Sequence variants of a minibinder against PrtN

The target is pyocin activator protein PrtN.

Target sequence: MNTLFLLMAQYNGQVIIPLGQVCRDYFTHLTPDMFQRKALAGQIKIPITRMESSQKSAKGIHLQDLAAYLDEQRAAAIKECNQLCA

Starting binder sequence: SREQDRQDLLMNIERLYTIMQNALKTGVTEEQKELFQSMFDYLEEQAKNFKGDPEVQKSLEEVREVLKKVLAQ

Co-folded model of the target and the binder:
């Protein structure tokens, strides 16, 4: 199943999802500030997208980048599962 | 399986249809046009394996018509 189609349905066709919403849905152990710091440090490999040019504008995640991240996490989990279940 | 692929395709067609209809009601952004076009292109490629399937073809054509309206916004 294509992850991007699922995310589009979850977010009602919104292309850039506010950082707080992504954290509530997919990074429940992190505040948005902690998530952003980890993403900028390369610990979470998701680009941060500004919704406006202002420094005070909300930050978000493009659906395609979130889908790619989730697919990568799934692929890693499958590999680990196969190694443990072999 | 071919039948699982068929069901996944029909489900994704319905998802794209519904979201584009909602976008027409609330206002279509340029980012949405690009995203919806790329998602439609993906569905059209997958539908090539189901050319003789009238449900798939009809559903795909319905999405194509809505996409035309989206792009005209």
């Amino acid at each position: 199943m294509n992850t991007l189609f699922l995310l589009m349905a979850q977010y009602n066709g919104q292309v850039i999802i506010p950082l707080g919403q992504v954290c509530r849905d997919y990074f429940t152990h992190l505040t948005p500030d902690m998530f952003q710091r980890k993403a900028l440090a390369g610990q979470i490999k998701i680009p941060i997208t500004r919704m406006e040019s202002s420094q005070k504008s909300a930050k978000g995640i493009h659906l395609q980048d979130l889908a790619a991240y989730l697919d990568e996490q799934r692929a890693a989990a499958i590999k680990e599962c196969n190694q443990l279940c072999a | 399986s071919r039948e699982q692929d068929r069901q996944d395709l029909l489900m994704n067609i319905e998802r794209l249809y519904t979201i584009m209809q909602n976008a027409l009601k609330t206002g279509v952004t340029e980012e949405q046009k690009e995203l919806f076009q790329s998602m439609f292109d993906y569905l059209e490629e997958q539908a090539k394996n189901f050319k003789g399937d009238p449900e798939v073809q009809k559903s795909l054509e319905e999405v194509r018509e809505v996409l035309k309206k989206v792009l005209a916004q």

All structures and binding outcomes here are computed predictions, not measurements.

Q: What does N12A+F36L do to the starting binder?

A: Predicted affinity is far lower, and no reliable complex emerges. Binder N12 originally rests on target F5, and binder F36 on target M8. Shrinking both may leave this hydrophobic patch poorly covered, though their effects cannot be separated.

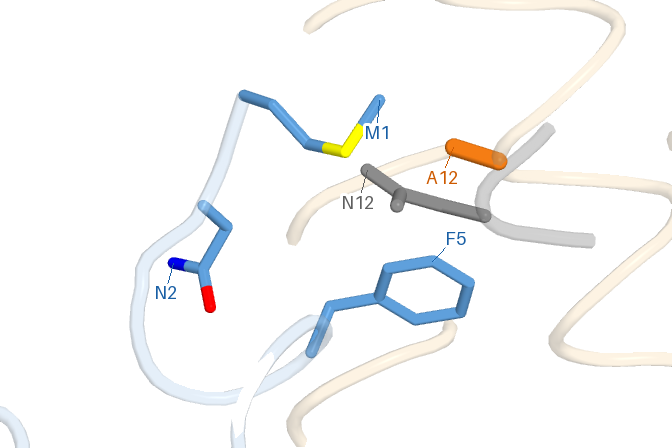
N12A beside target M1, N2 and F5, with the old side chain gray, the new one orange and target residues blue. These views use one predicted model apiece and draw its polar contacts as dashes; the text follows the consensus of the predictions, so the two can differ.

Q: How does I19F, in the binder's first helix, fare?

A: It is predicted to be deleterious. The isoleucine lies against target M8 and N12, whereas with phenylalanine the binder's placement becomes uncertain. The ring is probably too bulky for this spot.

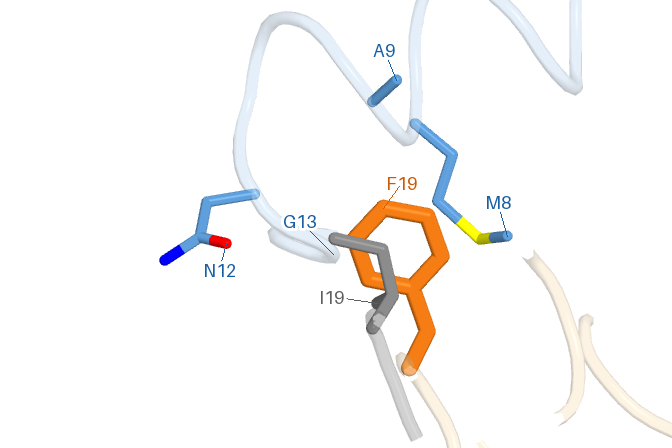
I19F with target M8, A9, N12 and G13.

Q: What about L35H, in the second helix?

A: This variant is far inferior by the score. The leucine nestles against target L4, V15 and Q64, and the histidine version finds no convincing binding mode. A polar ring likely suits this largely nonpolar surface poorly.

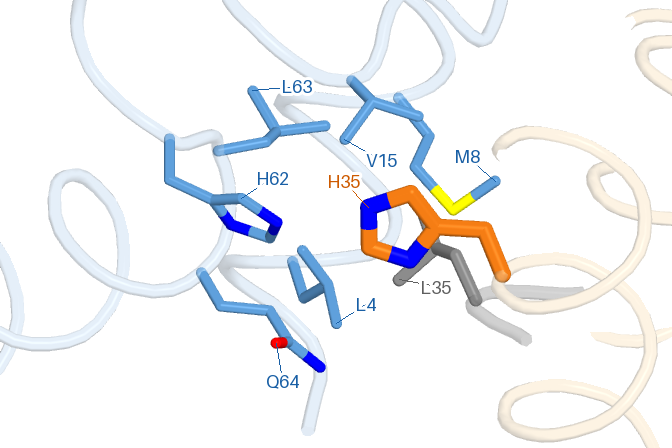
L35H with target L4, M8, V15, H62, L63 and Q64.

Q: What comes of N12A+Q32F?

A: Predicted affinity is much lower, with no dependable docking. Binder Q32 touches target V15 and hydrogen-bonds to the backbone of target G13, a bond phenylalanine's side chain cannot make. That loss may matter, but so may trimming binder N12 beside target F5.

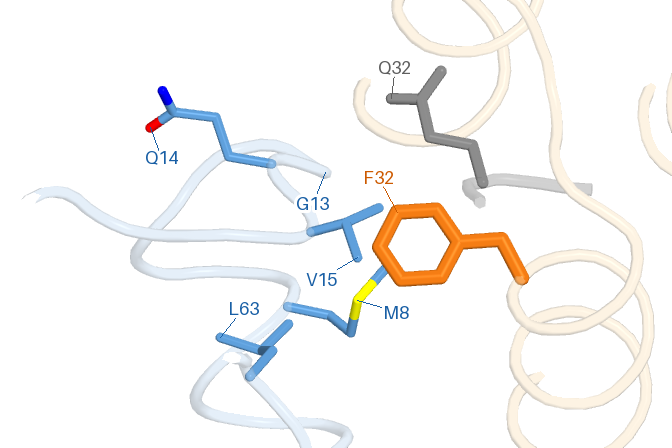
Q32F with target M8, G13, Q14, V15 and L63.

Q: How does F36I compare with the start?

A: It is predicted to be neutral and is not kept. Binder positions 36 and 16 lose steady contact with target M8, and binder M39 leaves target L4. Meanwhile binder L35 reaches target M8 and binder R15 meets target F5, which may compensate.

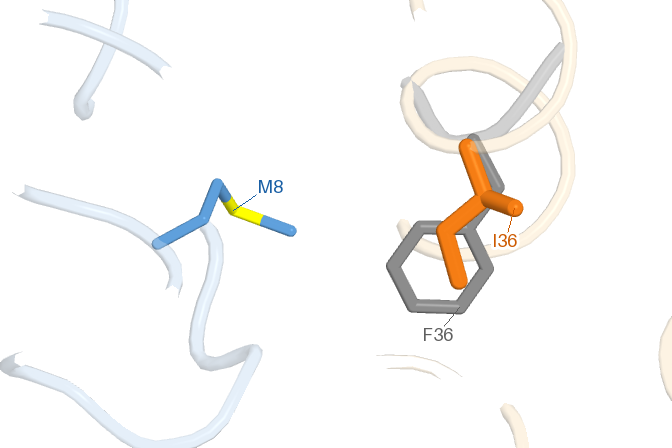
F36I beside target M8.

Q: What is the effect of L43W?

A: It is predicted to be strongly deleterious. This second-helix leucine sits against target F5, and with tryptophan the complex cannot be modelled reliably. There may be no room for the larger indole ring.

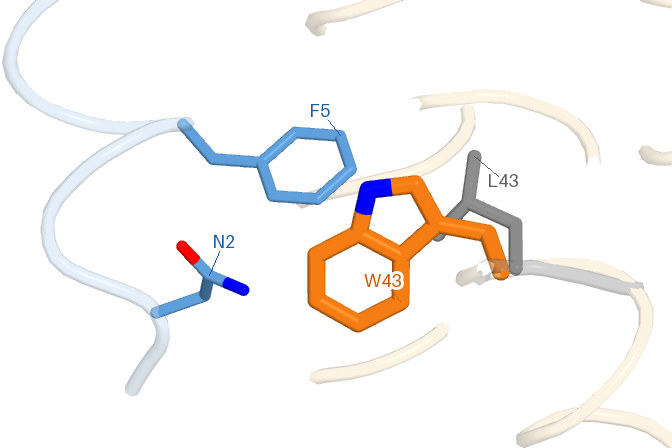
L43W, overlaid on the earlier design's pose, with target N2 and F5.

Q: What happens with I19V?

A: Predicted affinity is far higher, making this the best design so far. Valine keeps the contact with target M8 but gives up target N12. Binder N22 now hydrogen-bonds to that asparagine and binder R15 settles on target F5, while binder L35 leaves target Q64. Taken with I19F, this suggests that a smaller side chain lets the first helix seat better.

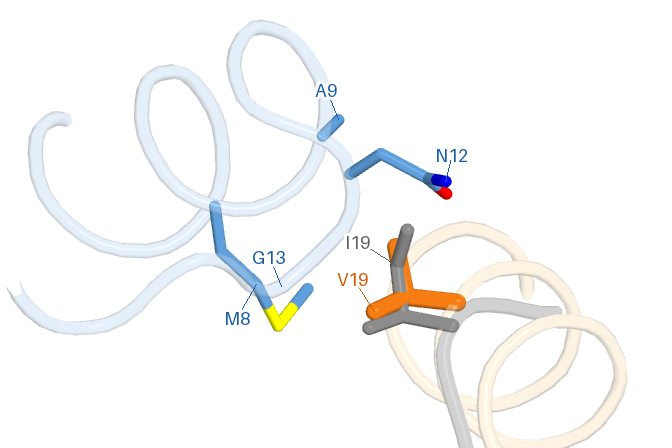
I19V with target M8, A9, N12 and G13.

Q: With I19V carried forward, what does N12E+I13M do?

A: The pair is inferior by the score. In the best design so far, binder N12 hydrogen-bonds to target N2 and touches target F5. Glutamate keeps only the latter contact, and binder R15 slips off that ring. Binder position 13 has no consistent target contact with either side chain.

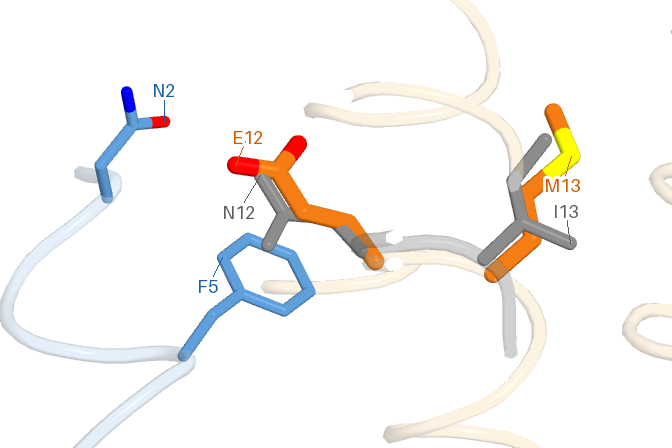
N12E+I13M with target N2 and F5.

Q: And N12E without I13M?

A: Predicted affinity is again lower. The glutamate touches target F5 and hydrogen-bonds to the backbone of target N2, yet binder R15 still loses target F5. One possibility is that the acid draws the arginine, one helical turn away, off the target.

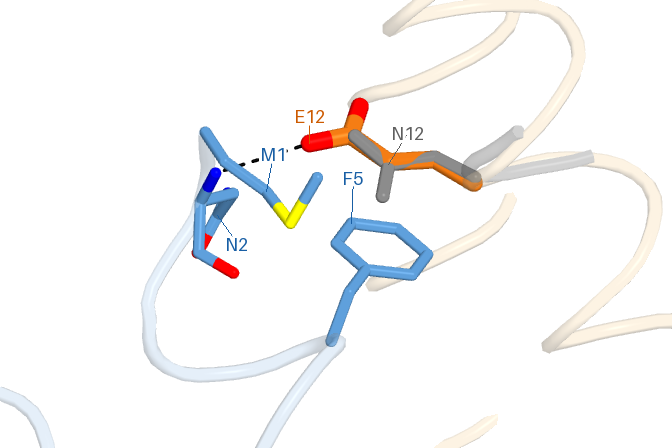
N12E with target M1, N2 and F5.

Q: How does R15M+M39I turn out?

A: It is far inferior by the score. Binder R15 stretches across target F5, L6 and A9, whereas methionine only grazes target F5 and M8. At binder position 39, isoleucine retains the contacts with target L4, F5 and M8. Thinner packing at 15 is the visible change, but branching at 39 could also be costly.

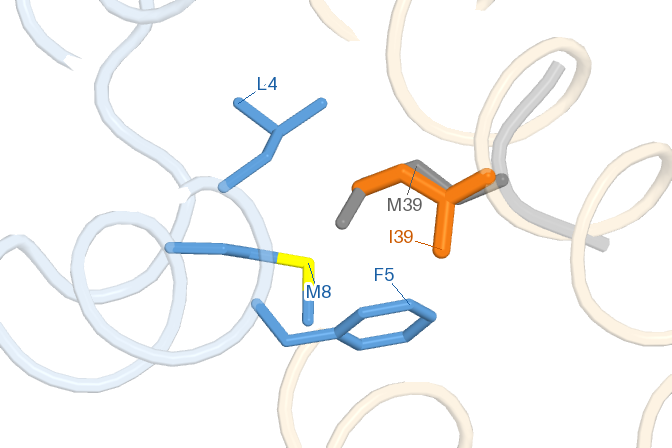
M39I with target L4, F5 and M8.

Q: What follows from F36V+Y42W, both in the second helix?

A: The combination is predicted to be strongly deleterious. Valine scarcely reaches target M8, while tryptophan covers target M1 and F5 as tyrosine does. Binder L16 loses target M8 and binder R15 loses target A9, although binder L35 gains target M8 and Q64. The packing seems to shift unfavorably, with neither mutation isolated as the cause.

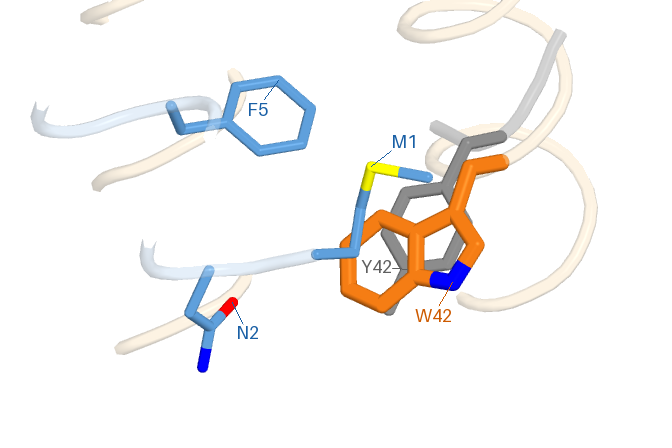
Y42W with target M1, N2 and F5.

Q: Where does E31Y+M39V rank?

A: Its predicted affinity is lower. Tyrosine adds target I16 to the glutamate's contact with target V15, and binder L35 gains target L4 and Q64. However, valine at 39 reaches only target L4 and F5, missing M8, and binder R15 loses target A9. Central losses may outweigh gains at the edge.

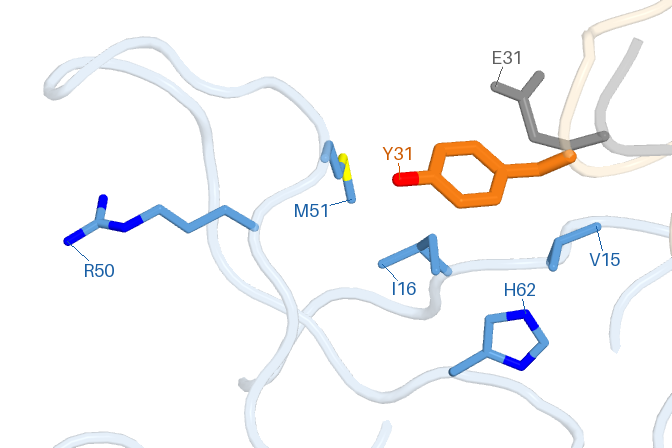
E31Y with target V15, I16, R50, M51 and H62.

Q: What does N12E+R15I do?

A: It is predicted to be beneficial and becomes the best design so far. Isoleucine holds target F5 and A9, though not L6. Glutamate lies against target M1 and F5 and hydrogen-bonds to the backbone of target N2. Binder M11, Q32 and L35 pick up target M1, V15 and M8 respectively, while binder L16 leaves target M8 and binder Y42 leaves target M1.

Since N12E alone is inferior by the score, R15I makes the difference here, perhaps because an uncharged side chain stays on target F5 despite the nearby acid. R15I is untested on its own.

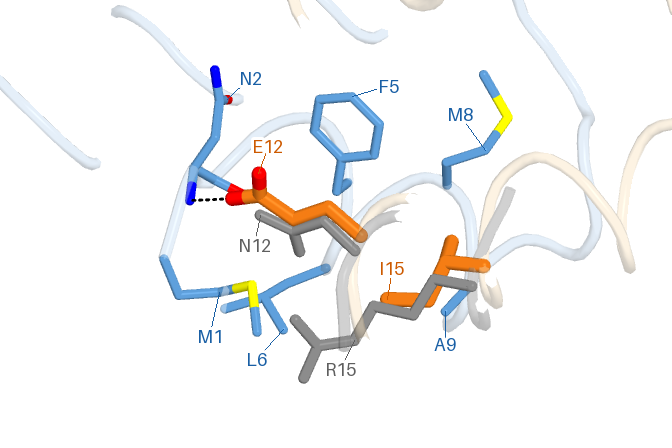
N12E+R15I with target M1, N2, F5, L6, M8 and A9.

Q: On this background, what about N22G+V66A?

A: Predicted affinity is about the same, and the pair is not kept. Binder N22 no longer contacts the target consistently in the best design so far, nor does binder V66 in the third helix. Neither replacement does either, which fits the neutral result.

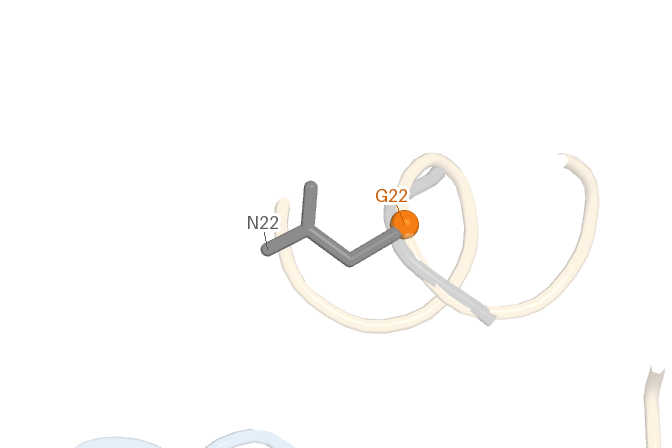
N22G, with no target residue near enough to draw.

Q: How does I15Y+L43Y fare?

A: It is far inferior by the score and yields no trustworthy complex. Binder I15 and L43 both press on target F5, the former also on target A9. Two larger, hydroxyl-bearing rings may crowd this site, though either could be responsible.

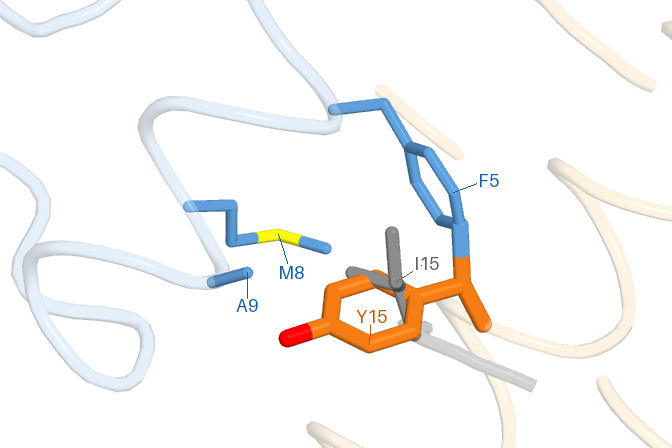
I15Y with target F5, M8 and A9.

Q: What is the result of Q32K?

A: Predicted affinity is lower. Glutamine hydrogen-bonds to the backbone of target G13 and leans on target V15, while lysine merely brushes both. A new contact between binder D8 and target M1 apparently fails to compensate.

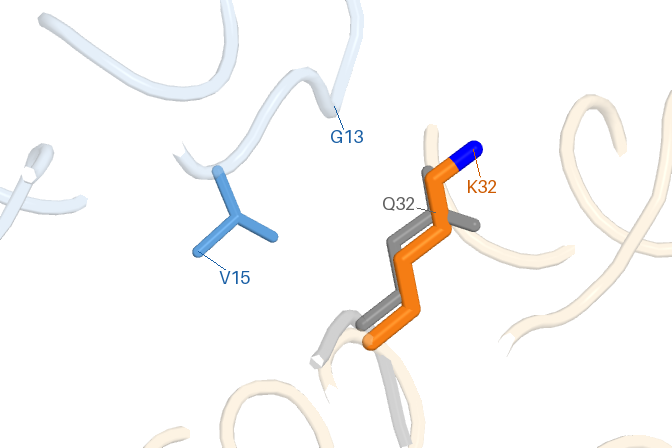
Q32K with target G13 and V15.

The best design overall is N12E+R15I+I19V, with a confidently modelled interface and far higher predicted affinity than the start.

Final sequence: SREQDRQDLLMEIEILYTVMQNALKTGVTEEQKELFQSMFDYLEEQAKNFKGDPEVQKSLEEVREVLKKVLAQ

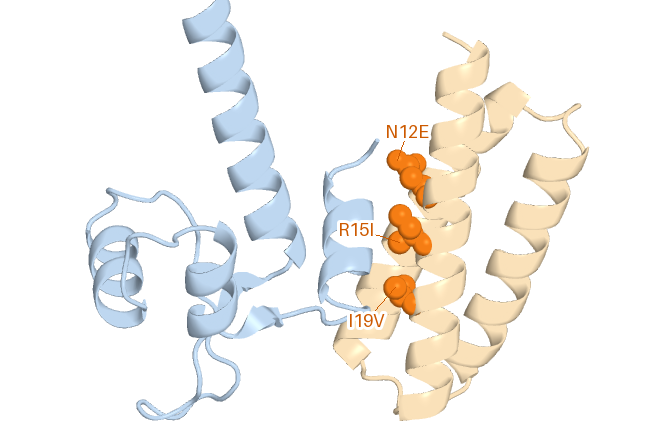
The final complex, with the target pale blue, the binder pale orange and the N12E+R15I+I19V side chains as orange spheres.

Q: What does this target want from a binder?

A: The predictions favor close, mostly nonpolar packing around target F5 and M8. On the binder's first helix, that means a small valine at 19 against target M8 and isoleucine at 15 against target F5 and A9. Glutamate at binder position 12 bonds to the target N2 backbone and is favored alongside I15, but not alongside R15.

On the binder's second helix, they favor keeping hydrophobic L35 against target M8, V15 and Q64, the long M39 across target L4, F5 and M8, and binder Y42 and L43 on target F5. Binder Q32 supplies a hydrogen bond to the target G13 backbone, while binder position 36 tolerates isoleucine in the starting design.

The predictions argue against large rings at binder positions 19 and 43, histidine at 35 and lysine at 32. Branched replacements at 39 and tyrosine at 15 also look unfavorable, though that evidence comes only from paired mutations.